Target, a CS domain-containing protein from Elysia: MAEDARTPTAVVKEVDDNVVSVRLIVEGIQPVMFGDKTRAKNGTVDMKLEPSCLSMVAKVEKPKGHFIVYKYSVKQFPADVDVQLSTWKVKKDVISIKLRKAVAKSWVSLLTGGLEQAEPSSGSEDEEPKIKKENEEIKKEEDPQPVSN

Starting design, a 72-residue minibinder: QNIKYLLSPKQYEELMGYWYKFLDYVEDEEKEMYQDRFEMFLEELKKVVPPEFYKLAKEFFKEKFKEFLKNQ

The predicted pose of the binder on its target:
């Protein structure tokens, strides 16, 4: 039947004044562990990062051989990021994004509703339950991630 | 068995290369996931090294993982 695009669950956490972590739950995506960490073994990931916004499209092959499309778009970050210093990688069931802020400043109060998404049927997203604590991971409390800053 | 006699300098460098990729992979993972990720690492390793080398490589990495866990 027609392939539906899905919006992955996003876990957004401010790691520190320099870095915000975005973990996209993309079920079934498999990494190339001993190769290019931005590539999926069983699909494709198209990541477009700009200073104020983000667009990701992942196509993931499921065990039965069909593909599921995942789309995640952030309409506008609370402040600009440094595209060159920002990174992302494919992990088992996760696309992990490290956004390097252009200006070292806390986004915690600005992330109360999560990152502002551009949905397929609307240009904004009011997804709030992803940010609950200052310098915190949305929905996940234990994230002692060292980040490049 | 003496690991030294079964690892050339080139083989040791290769194994450490794989190990560094594991460390990079788990850098932002929760501790309770480490065992699962190590098992995944071993399964991927089995695919990229000759079968006769895998047993030795696996023992090498079991020791590296044990040390890794002690330092967490």
């Amino acid at each position: 039947m027609a392939e539906d695009a899905r919006t992955p669950t996003a876990v957004v956490k401010e790691v520190d004044d320099n870095v915000v972590s975005v973990r996209l739950i993309v079920e079934g995506i498999q990494p190339v562990m001993f190769g290019d960490k931005t590539r999926a073994k069983n699909g494709t990931v198209d990541m477009k990062l700009e200073p104020s916004c983000l667009s990701m499209v992942a196509k993931v092959e499921k065990p039965k051989g069909h593909f599921i499309v995942y789309k995640y778009s952030v309409k506008q970050f609370p402040a600009d990021v440094d595209v060159q210093l920002s990174t992302w990688k494919v992990k088992k069931d996760v696309i992990s994004i490290k956004l390097r802020k252009a200006v070292a400043k806390s986004w915690v109060s600005l992330l109360t509703g999560g990152l502002e998404q551009a949905e397929p049927s609307s240009g904004s997203e009011d997804e709030e339950p992803k940010i609950k604590k200052e310098n915190e991971e949305i929905k996940k409390e234990e994230d002692p991630q060292p980040v490049s800053n | 068995q003496n690991i030294k006699y079964l690892l050339s300098p080139k083989q040791y460098e290769e194994l450490m290369g794989y190990w560094y990729k594991f460390l990079d992979y788990v850098e932002d993972e929760e501790k309770e996931m480490y065992q699962d990720r190590f098992e995944m690492f071993l399964e991927e390793l089995k695919k990229v090294v000759p079968p006769e080398f895998y047993k030795l490589a696996k023992e090498f990495f079991k020791e590296k993982f044990k040390e890794f866990l002690k330092n967490q």

The site combines a target loop running from Gln30 to Lys37, with hydrophobic Met33 and Phe34 in its middle, and several more lysines: Lys41 and Lys92 in loops, Lys89 and Lys91 in strands. The binder approaches with its second and third helices and the loop between them. At the start, its Tyr18, Lys21, Phe41, Glu44 and Val48 surround target Phe34, its Tyr25 lies against Pro31, Met33 and Lys91, and its acidic residues pair with the lysines.

Every structure and outcome here is a model's prediction, not a laboratory measurement. Each step makes replacements in the binder and is judged against the incumbent, the best design so far.

## Step 1: Positions 21 and 25

What do K21Q and Y25R together do to the interaction with the target?

Prediction: They loosen it greatly, and the starting design stays.

Both positions lie in helix 2. Lys21 rests on target Phe34, while Tyr25 packs against Pro31, Met33 and Lys91 and hydrogen-bonds with Lys91 and Lys92. The variant cannot be placed reliably on the target, so we have no new contacts to read and cannot blame either replacement alone.

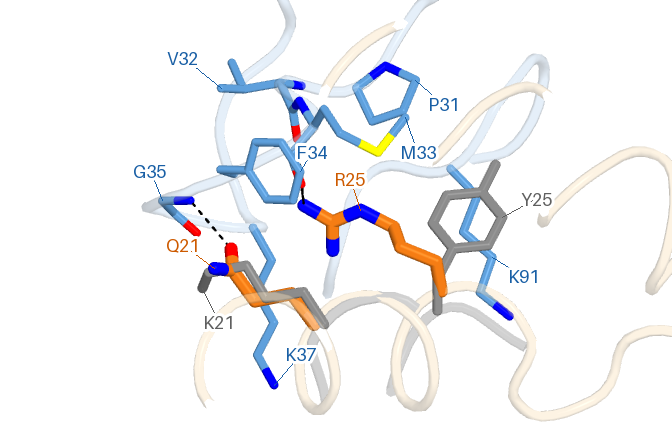
K21Q and Y25R near target Met33, Phe34 and Lys91, with old side chains gray, new ones orange and target residues blue. These views use one predicted model apiece and draw its polar contacts as dashes; only those that persist from model to model count as bonds in the text.

## Step 2: Positions 25 and 37

Would a variant with Y25R and R37Y bind less well than the incumbent?

Prediction: No, it would bind better, and both replacements carry forward.

The binder shifts. Arg25 gives up the tyrosine's contacts with target Pro31, Lys91 and Lys92, hydrogen-bonds to the backbone of Val32 and Gly35, and lies along Met33 and Lys37. In helix 3, Arg37 only grazed Lys92; Tyr37 packs on Pro31, Met33 and Lys92 and bonds to the Lys92 backbone. The binder's own Met33 and Asp36 also reach Lys92, while some links to Lys89 disappear. Plausibly the pair divides the work, with tyrosine covering hydrophobic surface and arginine donating hydrogen bonds to loop carbonyls.

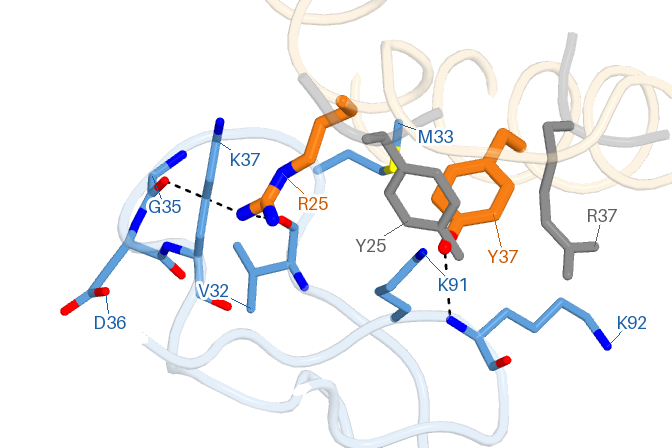
Y25R and R37Y beside target Val32, Met33, Gly35 and Lys92.

## Step 3: Position 44

What is the verdict on E44R?

Prediction: Strongly detrimental.

Glu44, in helix 3, packs along target Val32, Met33 and Phe34 and hydrogen-bonds to the backbone of the latter two. With arginine, no dependable pose emerges. A carboxylate can accept hydrogen bonds from backbone NH groups, whereas arginine probably cannot fill that role and brings positive charge near target Lys41.

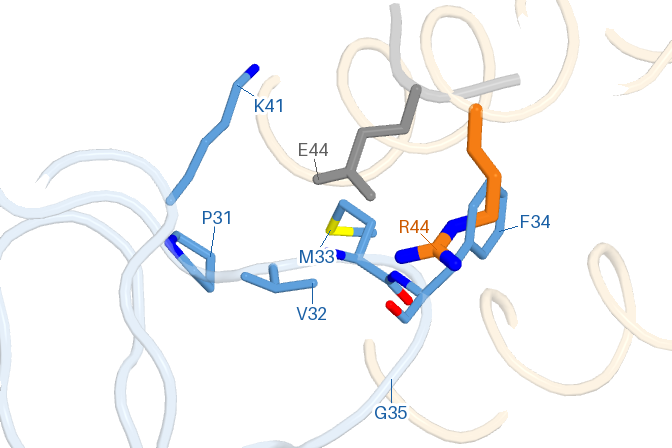
E44R laid onto the earlier pose, near target Met33, Phe34 and Lys41.

## Step 4: Positions 25 and 37

How do R25Y and Y37Q alter the interaction between binder and target?

Prediction: It is sharply diminished.

The pose moves again. Tyr25 recovers its original contacts, and binder Asp24 and Glu27 pair with target Lys89. But the arginine's bonds to the loop backbone are gone, Gln37 finds no lasting partner, and binder Met33 and Asp36 no longer pack on Lys92. The regained salt bridges apparently cannot compensate.

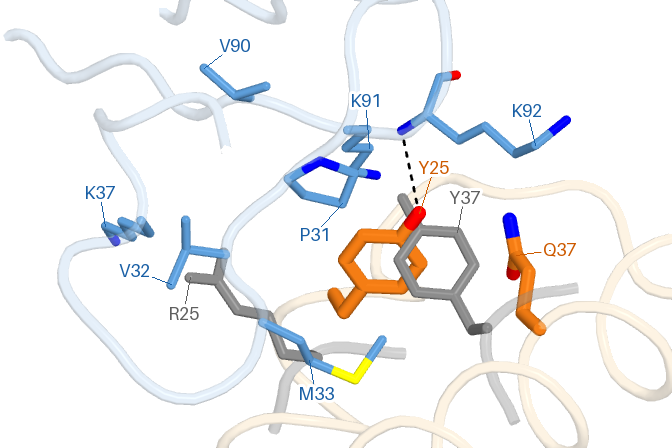
R25Y and Y37Q beside target Pro31, Met33, Lys91 and Lys92.

## Step 5: Positions 21 and 25

What happens to the interaction with K21Q and R25Y?

Prediction: It loosens considerably.

Gln21 keeps the lysine's contact with target Phe34 and adds a hydrogen bond to the Gly35 backbone. Tyr25 again trades the arginine's loop bonds for Pro31, Lys91 and Lys92, and binder Asp28 swaps Lys89 and Lys91 for Lys98. Losing Arg25 is common to this step and the previous one, which makes it the likelier cause, though neither step isolates it.

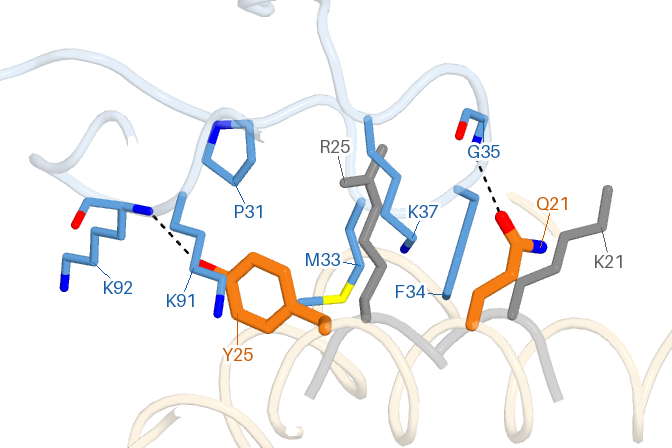
K21Q and R25Y near target Phe34, Gly35 and Lys91.

## Step 6: Position 41

Would the F41L variant bind less well than the incumbent?

Prediction: Yes, far less well.

Leucine touches target Phe34 from helix 3, as phenylalanine does, so that contact alone explains little. Elsewhere, Arg25 loses its bond to target Gly35 and gains one to Val90, while binder Tyr37 and Met40 stop packing on Lys92. The large aromatic ring may be needed both to fit Phe34 and to hold neighboring side chains in place.

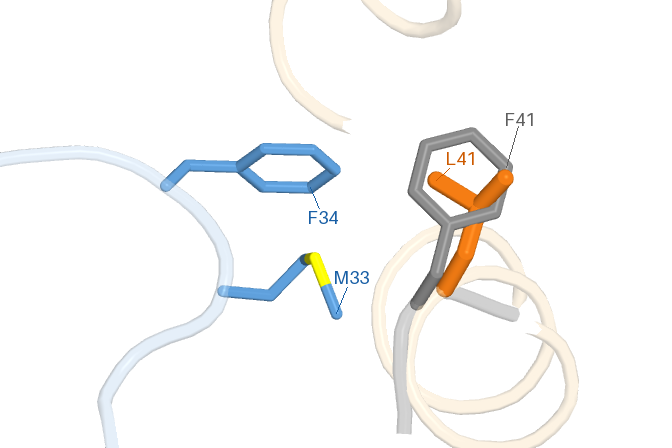
F41L beside target Met33 and Phe34.

## Step 7: Position 43

How should we judge E43G?

Prediction: Detrimental.

Glu43, in helix 3, forms a salt bridge with target Lys41. Glycine makes no steady contact, and binder Tyr37 slips off Pro31. Glycine also tends to destabilize helices, so the cost could come from the missing charge, a floppier backbone, or both.

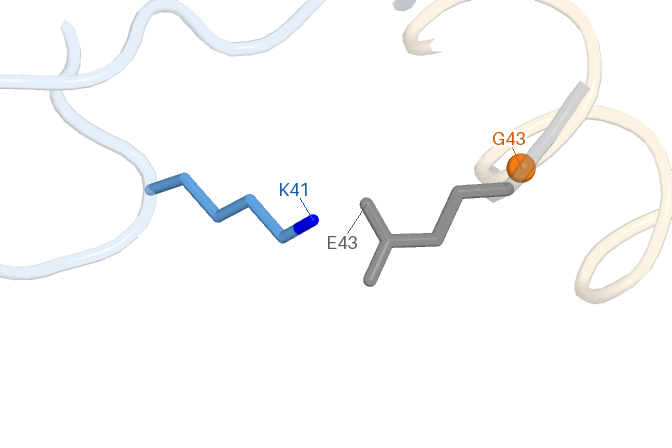
E43G near target Lys41.

## Step 8: Position 44

How does E44D change the interaction?

Prediction: It is enhanced, and Asp44 joins the incumbent.

Aspartate keeps the hydrogen bond to the target Met33 backbone and the packing on Met33 and Phe34. It gives up the Val32 contact and the bond to Phe34, but gains a salt bridge with Lys41. The shorter acid seems better placed to serve both backbone and lysine. Tyr37 leaves Pro31 here too, so that contact appears dispensable.

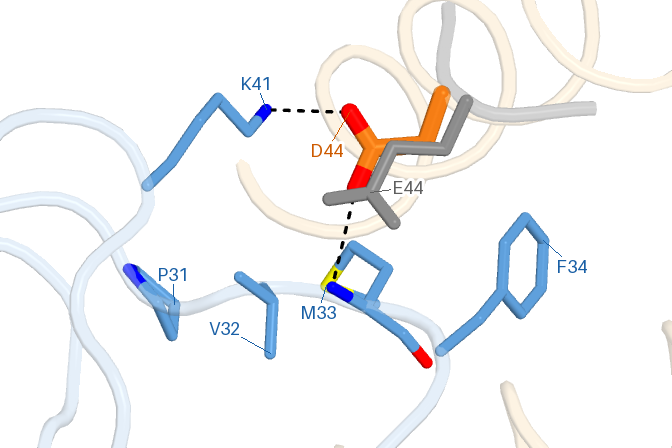
E44D beside target Met33, Phe34 and Lys41.

## Step 9: Position 41

What does F41H do to the interaction with the target?

Prediction: It loosens it severely.

Where Phe41 packed on target Phe34, histidine offers a smaller, more polar ring, and the model finds no convincing placement for the binder. Taken with leucine, this suggests that neither hydrophobicity nor a ring suffices: the position seems to need phenylalanine's combination of size, shape and nonpolar surface.

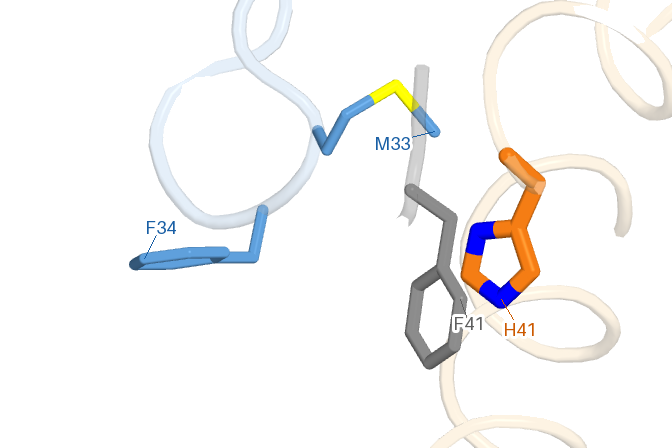
F41H near target Met33 and Phe34.

## Step 10: Position 21

Would K21Q alone leave the binder weaker than the incumbent?

Prediction: No, it would bind better, and Gln21 is kept.

Glutamine stays against target Phe34 and adds a hydrogen bond to the Gly35 backbone. Arg25 now also bonds to the target Met33 backbone and escapes a close encounter with the like charge of Lys37, while binder Leu45 reaches Phe34. A neutral amide plausibly suits this lysine-rich site better than another positive charge. The same replacement appeared in two poor variants, so its value probably depends on its neighbors; only here do Arg25, Tyr37 and Asp44 all accompany it.

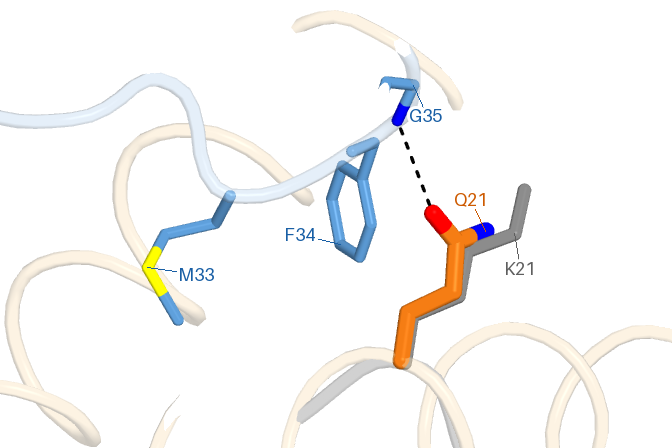
K21Q beside target Met33, Phe34 and Gly35, with the old binder laid onto the new pose.

## Step 11: Position 43

What is the verdict on E43L?

Prediction: Neutral, so the incumbent keeps Glu43.

The salt bridge with target Lys41 disappears, and leucine merely brushes that residue. Why might glycine have cost more? Leucine favors helices, which points to backbone stability. However, Asp44 now pairs with Lys41 too and may cover the loss.

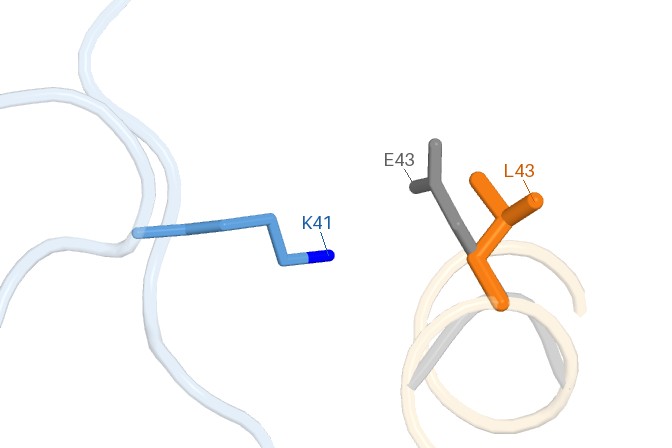
E43L near target Lys41, with the old binder laid onto the new pose.

## Step 12: Position 36

How does D36A affect the interaction between binder and target?

Prediction: It leaves the interaction essentially unaltered, and Asp36 stays.

Binder Asp36, in helix 3, both packs on target Lys92 and forms a salt bridge with it. Alanine retains just the packing. The charge pair seems to add little, as is common where water competes for both partners.

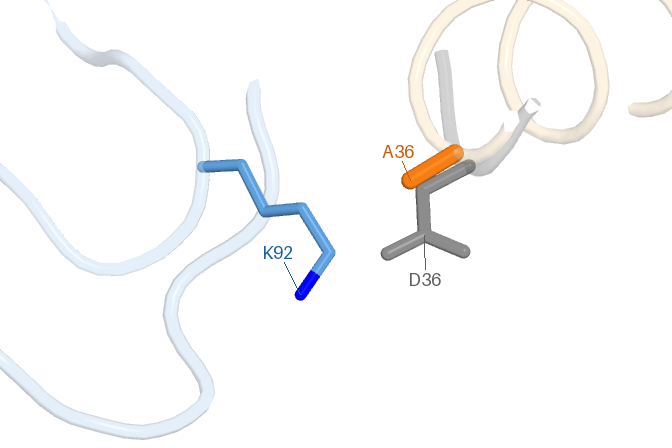
D36A beside target Lys92.

## Step 13: Positions 25 and 36

What do R25D and D36E do to the interaction?

Prediction: They loosen it.

Glu36 reproduces the aspartate's contacts with target Lys92. Asp25 still touches target Met33, pairs with Lys37 and makes a backbone hydrogen bond with Lys91, but loses the arginine's bonds to Val32, Met33 and Gly35. The Gln21 bond to Gly35 and the Asp24 bridge to Lys37 also go. Position 25 is the likelier culprit: even among lysines, matching charge may be worth less than gripping the backbone.

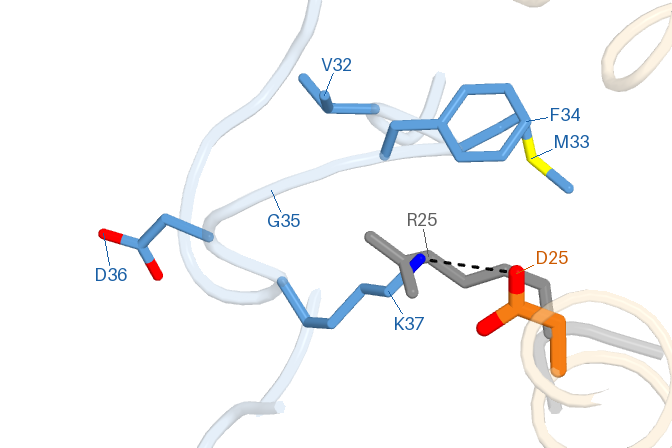
R25D near target Val32, Met33, Gly35 and Lys37.

## Step 14: Position 37

Would the Y37F variant bind less well than the incumbent?

Prediction: Yes, less well.

Phenylalanine preserves the packing on target Met33 and Lys92, but without a hydroxyl it loses the hydrogen bond to the Lys92 backbone. Binder Leu45 also parts from Phe34. Since only the hydroxyl is removed, its bond probably helps anchor the ring.

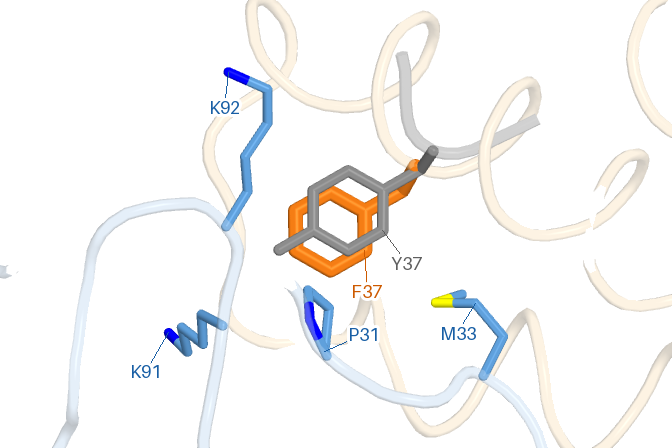
Y37F beside target Met33 and Lys92.

## Step 15: Position 28

How should we judge D28E?

Prediction: Neutral, and Asp28 remains.

From the loop between the helices, Asp28 forms salt bridges with target Lys89 and Lys91. The longer glutamate keeps only Lys89, and neighboring Glu29 stops packing on Lys91. This flexible edge of the interface seems to tolerate some rearrangement.

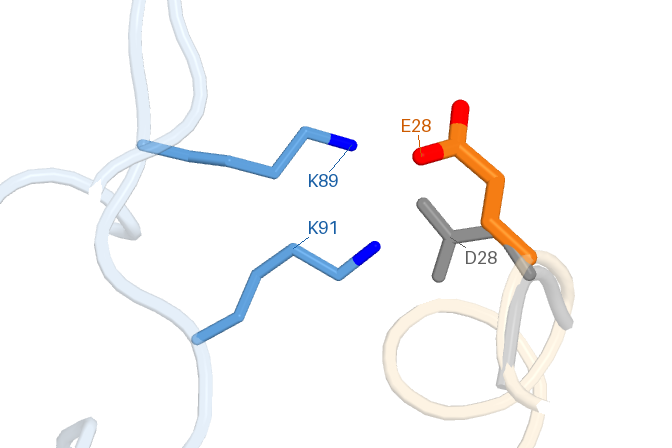
D28E near target Lys89 and Lys91.

## Step 16: Positions 28 and 44

How do D28S and D44Y alter the interaction?

Prediction: It is greatly diminished.

No trustworthy pose remains. The variant removes the acid facing target Lys89 and Lys91 and the one holding Lys41 and the Met33 backbone. A bulky tyrosine may fit poorly where a short carboxylate sat, consistent with the arginine result, but serine's share is unknown.

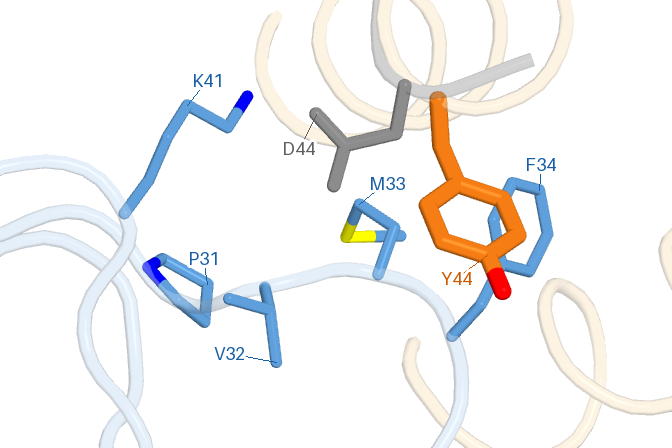
D44Y laid onto the earlier pose, near target Met33, Phe34 and Lys41.

## Step 17: Positions 37 and 45

What happens to the interaction with Y37M and L45D?

Prediction: It loosens drastically.

Again the binder cannot be positioned with confidence. Methionine lacks the ring and hydroxyl that Tyr37 presents to target Met33 and Lys92, while aspartate puts a charge where Leu45, in helix 3, touches Phe34. Either could be costly, and this step cannot separate them.

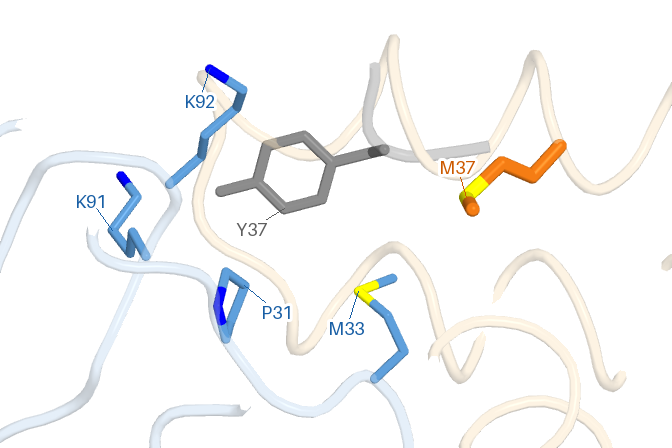
Y37M laid onto the earlier pose, near target Met33 and Lys92.

## What this target wants

The best design comes from step 10 and carries K21Q, Y25R, R37Y and E44D. It is predicted to bind far better than the start, with a confidently modelled interface.

Final design: QNIKYLLSPKQYEELMGYWYQFLDRVEDEEKEMYQDYFEMFLEDLKKVVPPEFYKLAKEFFKEKFKEFLKNQ

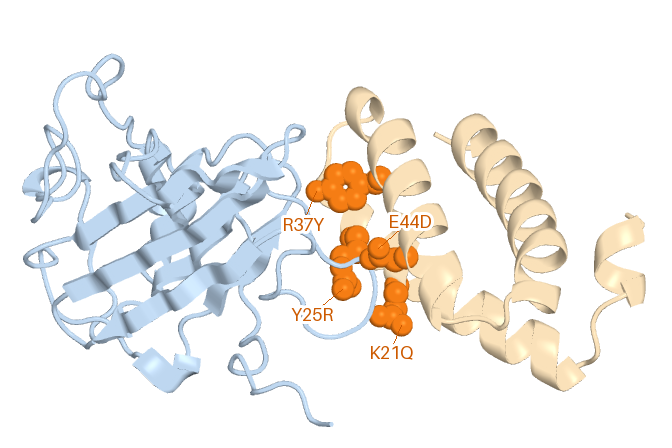
The final complex, with the target pale blue, the binder pale orange and side chains that differ from the start as orange spheres.

The predictions favor a binder that surrounds target Phe34 and hydrogen-bonds to the loop backbone around it. Phe41, with Tyr18, Leu45 and Val48, supplies the hydrophobic surface. Position 21 favors a neutral amide reaching Gly35, position 25 an arginine reaching Val32, Met33 and Gly35, and position 44 a short acid engaging Met33 and Lys41. Position 37, whose tyrosine arrived together with Arg25, favors a ring against target Met33 and a hydroxyl for the Lys92 backbone.

Acids at the rim complement the target's lysines, but the predictions are forgiving there, accepting glutamate at 28, alanine at 36 and leucine at 43. They disfavor leucine or histidine at 41, arginine at 44, glycine at 43 and loss of the hydroxyl at 37. On the evidence of paired replacements, they also argue against giving up Arg25, placing a bulky ring at 44, or putting a charge at 45.